Biochemist: The target is a NEAT domain-containing protein from Bacillales: MTQTNVSRCLIPTKKDSDSLYVKVKNSNEQFSRQFNMNAYDNASSTKETLPVYIDDKLTLIDTLEPGAQKVYRIDVSKVAGKVIFEIIQKKGGSGIKVSRNNKNPSAVELQIK

The starting binder is an antibody Fv: VH: QVQLQESGPGLVKPSETLSLTCTVSGFSISGPPWHWVRQAPGKGLEWLGVIYPGGITLYNTPFTSRLTISVDTSKNQFSLKLSSVTAADTAVYYCAREYFSHFDHWGQGTLVTVSS VL: EIVLTQSPDFQSVTPKEKVTITCRASQSVGNRLHWYQQKPDQSPKLLIKHATELDSGIPSRFSGSGSGTDFTLTINSLEAEDAATYYCQQRYGSSYTFGQGTKLEIK

Where is the site?

Structural biologist: It spans the target's strand residues Tyr21, Lys23, Ile54, Gln69, Lys70, Val71 and Val108, and loop residues Asp16, Asp55, Asp56, Asn104, Ser106 and Ala107. I label antibody residues heavy or light, numbered sequentially along each chain. All structures and effects on binding here are a model's predictions, plausible but unmeasured.

Biochemist: What happens with heavy Ile56 to Phe, in CDR-H2, plus light Ser94 to Arg, in CDR-L3?

Structural biologist: The starting antibody cannot be placed reliably on the target, so the old contacts are unknown. This design ranks lower. Its placement is also uncertain, and neither change can be blamed alone.

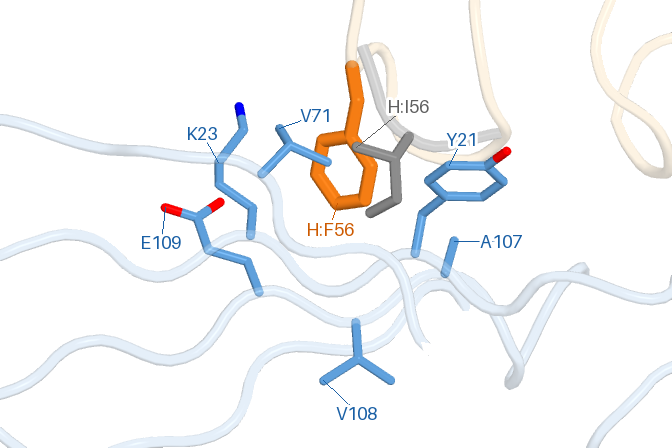
Heavy Ile56 to Phe, with the old side chain gray, the new one orange, and target residues including Tyr21, Lys23 and Val71 blue. These views use one predicted model apiece and draw its polar contacts as dashes; the text goes by what most predictions agree on, which may be fewer bonds.

Biochemist: And heavy Gly55 to Ser, in CDR-H2, with light Arg91 to Gly, in CDR-L3?

Structural biologist: That pair is inferior to the start by the score. There are no trustworthy contacts, before or after, to explain why.

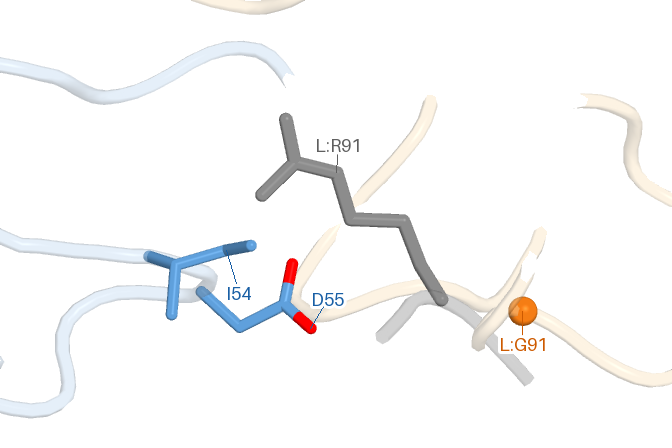
Light Arg91 to Gly, with target Ile54 and Asp55.

Biochemist: What about heavy Leu58 to Gly?

Structural biologist: Removing this hydrophobic CDR-H2 side chain gives a design that ranks lower than the start. The binding geometry stays unresolved, as does the cause.

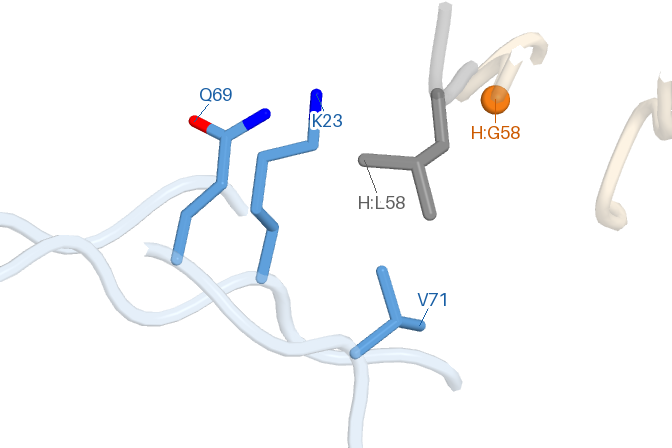
Heavy Leu58 to Gly, with target Lys23, Gln69 and Val71.

Biochemist: Heavy Tyr52 to Pro, in the same loop?

Structural biologist: It also ranks lower than the start. Proline removes an aromatic ring and restricts the backbone, but without a dependable placement I cannot say which matters.

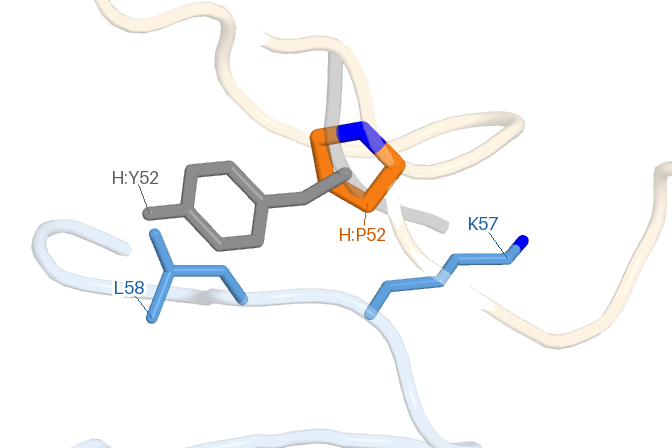
Heavy Tyr52 to Pro, with the old binder laid onto the new pose and target Lys57 and Leu58 drawn.

Biochemist: How does heavy Gly55 to Val fare?

Structural biologist: By the score it is inferior, so the start remains the best design so far. A branched side chain may restrict the loop, though no reliable contacts support that guess.

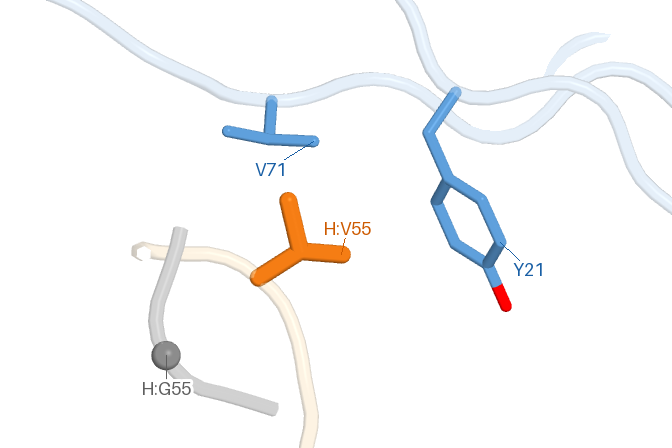
Heavy Gly55 to Val, with the old binder laid onto the new pose and target Tyr21 and Val71 drawn.

Biochemist: And light Gly93 to Ser, in CDR-L3?

Structural biologist: The glycine has no assignable partners. This design ranks far higher and becomes the best design so far. The antibody now has a well-defined position, where light Ser93 makes a backbone hydrogen bond to target Asp55 and rests against target Lys70. Serine is less flexible than glycine, so it may steady the loop in a shape that suits this surface.

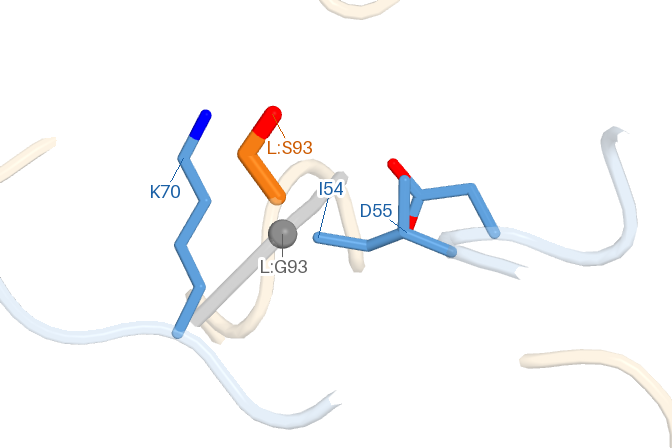
Light Gly93 to Ser, with target Ile54, Asp55 and Lys70.

Biochemist: Keeping light Ser93, what does heavy Gly55 to Ile do?

Structural biologist: The glycine just grazes target Asn104 and Ala107. With isoleucine, the design ranks far lower, and its placement becomes uncertain. There may be too little room beside that target loop.

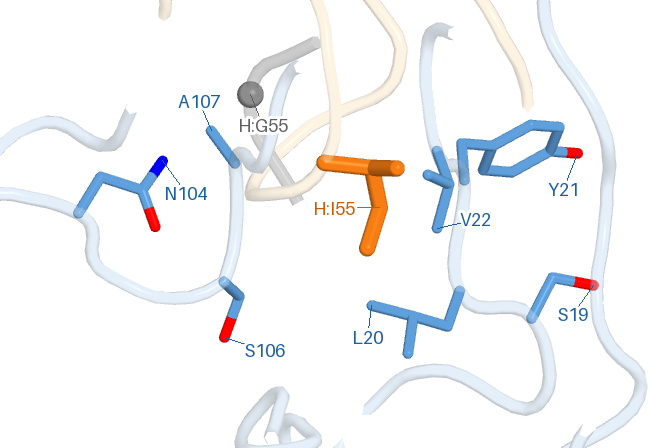
Heavy Gly55 to Ile, overlaid on the earlier pose, with target residues including Asn104, Ser106 and Ala107.

Biochemist: What about heavy Tyr52 to Leu together with heavy Thr57 to Trp?

Structural biologist: The tyrosine lies against target Tyr21 and Val71, while the threonine's backbone hydrogen-bonds to target Lys23. The pair is far inferior by the score to the best design so far, and no clear binding mode survives. Losing the ring or adding tryptophan's bulk could each be responsible.

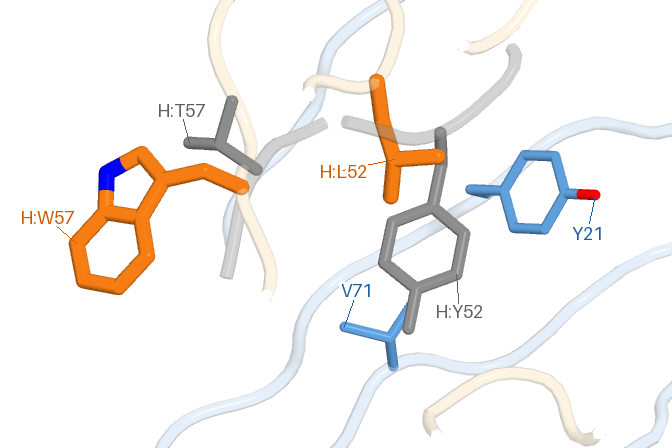
Heavy Tyr52 to Leu and heavy Thr57 to Trp, with target Tyr21 and Val71.

Biochemist: And heavy Ile56 to Trp?

Structural biologist: The isoleucine nestles among target Tyr21, Lys23, Val71, Ala107 and Val108. Tryptophan ranks far lower, leaving no dependable contacts. Its double ring is probably too large for this mostly nonpolar patch.

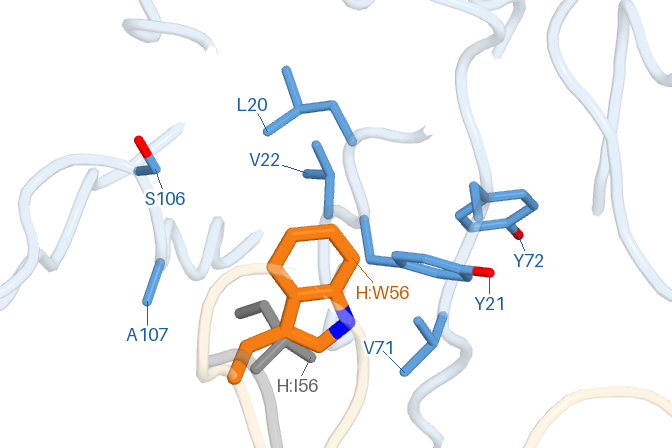
Heavy Ile56 to Trp, overlaid on the earlier pose, with target residues including Tyr21, Val71 and Ala107.

Biochemist: How about heavy Gly55 to Leu?

Structural biologist: This again replaces the glycine skimming target Asn104 and Ala107. The design ranks far lower and cannot be positioned with confidence. Taken with valine and isoleucine, it suggests that the loop needs glycine's small size or its unusual backbone freedom.

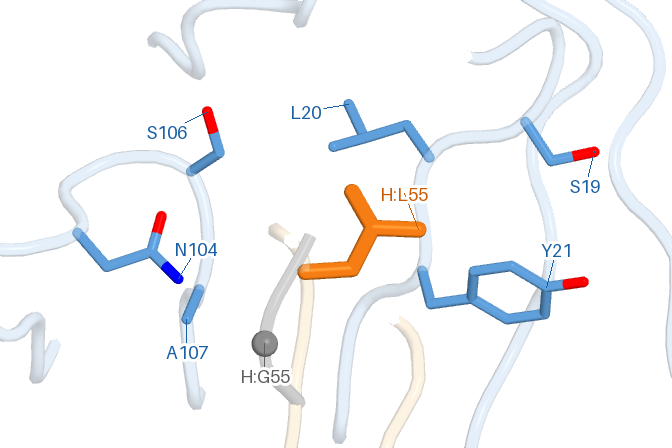
Heavy Gly55 to Leu, overlaid on the earlier pose, with target residues including Tyr21, Asn104 and Ala107.

Biochemist: What comes of heavy Ile56 to Leu?

Structural biologist: The isoleucine reaches from target Tyr21 and Lys23 to Val71, Ala107 and Val108. Its isomer is inferior by the score. Leucine keeps target Tyr21, Lys23 and Ala107 and adds Val22, but loses Val71 and Val108. Since the two are equal in size, the position of the branch seems to matter.

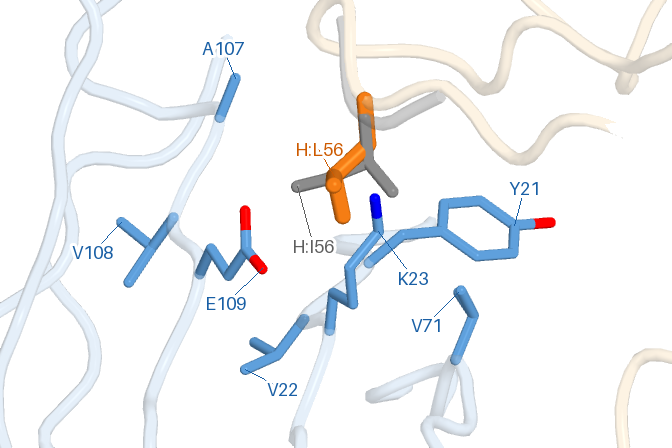
Heavy Ile56 to Leu, with target residues including Tyr21, Val22, Val71 and Val108.

Biochemist: And heavy Ser30 to Tyr, in CDR-H1, with light Ser94 to Glu?

Structural biologist: Heavy Ser30 touches and hydrogen-bonds to target Asp16. Light Ser94 sits against target Lys70 and hydrogen-bonds to the backbone of target Val71. Replacing both gives a design that ranks far lower, with no settled placement. Longer side chains may be unable to reproduce those close hydrogen bonds, but the two effects cannot be separated.

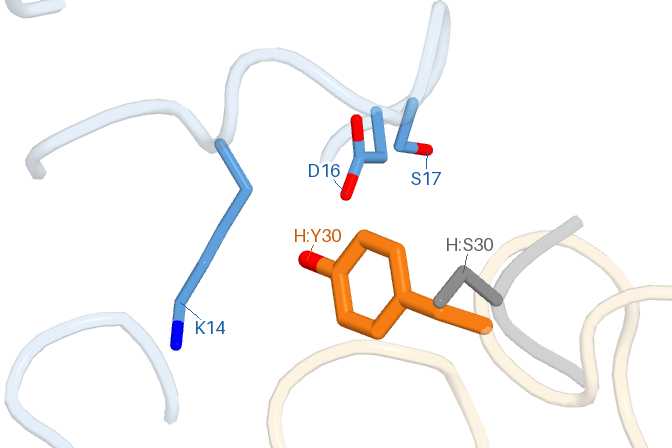
Heavy Ser30 to Tyr, with target Lys14, Asp16 and Ser17.

Biochemist: What about light Arg91 to Lys?

Structural biologist: The arginine forms a salt bridge with target Asp55. The lysine design is far superior by the score and becomes the best design so far. Lysine itself only brushes that aspartate. However, light Arg32 in CDR-L1 gains a salt bridge with target Asp56, and light Tyr92 settles against target Asp55, while light Ser93 loses its packing against target Lys70. Perhaps the slimmer side chain keeps a positive charge near this acidic loop while letting its neighbors approach.

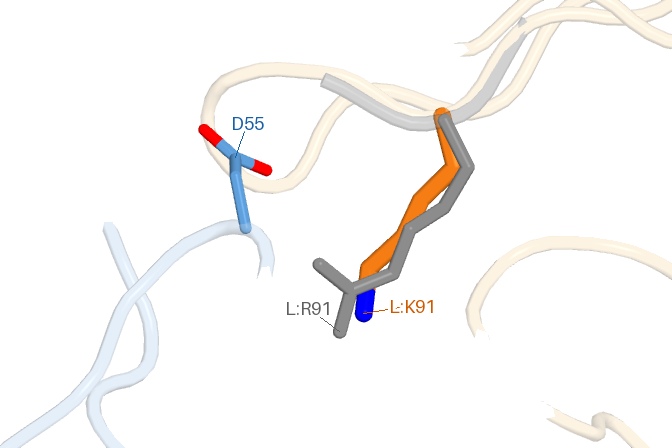
Light Arg91 to Lys, with target Asp55.

Biochemist: With light Lys91 also carried forward, how does heavy Tyr52 to Gln do?

Structural biologist: The tyrosine still contacts target Tyr21 and Val71. Glutamine ranks far lower, and the interface is no longer well defined. As proline and the design containing leucine also rank lower, a broad aromatic face is probably what suits this spot.

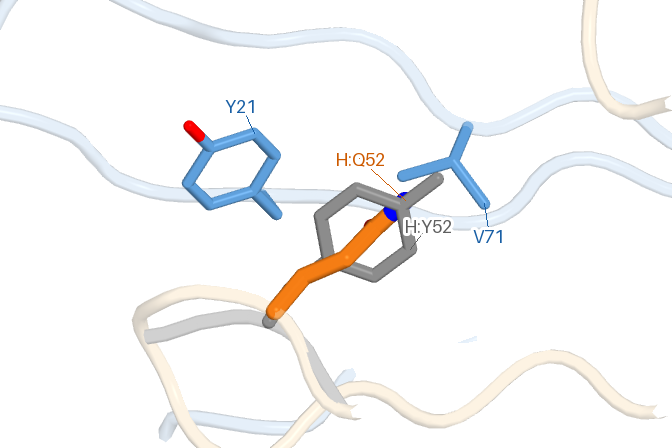
Heavy Tyr52 to Gln, overlaid on the earlier pose, with target Tyr21 and Val71.

Biochemist: And heavy Pro33 to Ile, in CDR-H1, with heavy Phe100 to Arg, in CDR-H3?

Structural biologist: The proline scarcely reaches target Tyr21, and the phenylalanine leans on target Asp56. This design ranks higher, so both changes are kept. Heavy Ile33 packs against target Tyr21, whereas heavy Arg100 has no consistent partner. Fuller hydrophobic contact may help, as might added positive charge near the acidic loop, but neither change is tested alone.

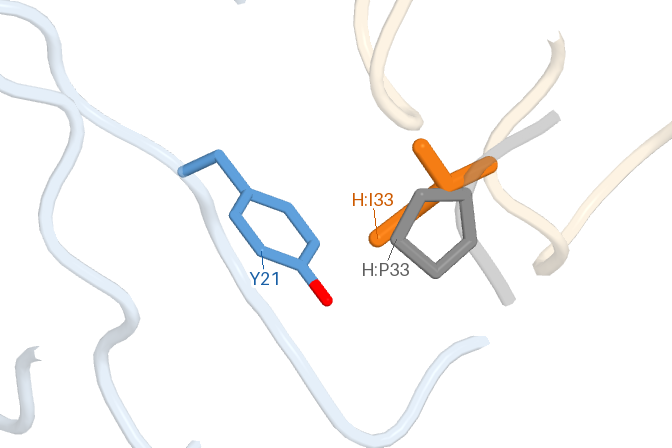
Heavy Pro33 to Ile, with target Tyr21.

Biochemist: Which design is best overall?

Structural biologist: The one combining light Gly93 to Ser, light Arg91 to Lys, heavy Pro33 to Ile and heavy Phe100 to Arg. It ranks far higher than the start and has a confidently predicted interface.

Its sequence is: VH: QVQLQESGPGLVKPSETLSLTCTVSGFSISGPIWHWVRQAPGKGLEWLGVIYPGGITLYNTPFTSRLTISVDTSKNQFSLKLSSVTAADTAVYYCAREYRSHFDHWGQGTLVTVSS VL: EIVLTQSPDFQSVTPKEKVTITCRASQSVGNRLHWYQQKPDQSPKLLIKHATELDSGIPSRFSGSGSGTDFTLTINSLEAEDAATYYCQQKYSSSYTFGQGTKLEIK

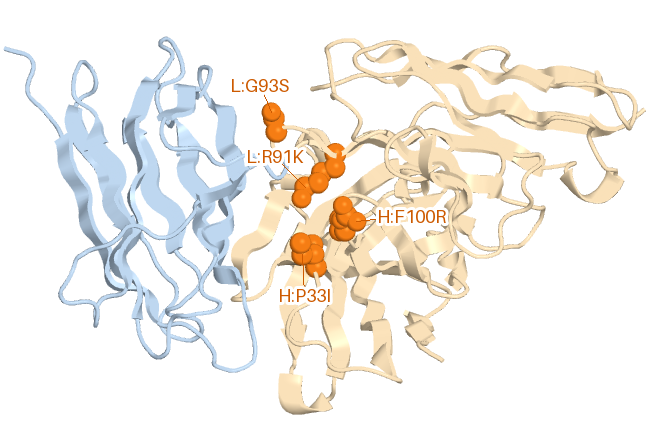
The whole final complex, with the target pale blue, the binder pale orange, and side chains that differ from the start as orange spheres.

Biochemist: So what does this target want from a binder?

Structural biologist: The predictions favor closely fitted nonpolar side chains over the target's strands. Heavy Ile33, Tyr52 and Pro53 gather around target Tyr21, while heavy Tyr52, Ile56 and Leu58 cover target Val71. The backbone of heavy Thr57 adds a hydrogen bond to target Lys23.

On the light chain, they favor positive and small polar residues. Light Arg32 pairs with target Asp55 and Asp56, light Tyr92 rests on target Asp55, and lysine is preferred to arginine at light 91. Light Ser93 and Ser94 lie against target Lys70 and hydrogen-bond to target Asp55 and the Val71 backbone, respectively.

For predicted binding, avoid adding bulk at heavy Gly55, removing the ring of heavy Tyr52, enlarging or reshaping heavy Ile56, or having glycine at heavy 58 or light 93. Enlarging heavy Ser30 and light Ser94 is also disfavored, though that evidence applies only to the pair.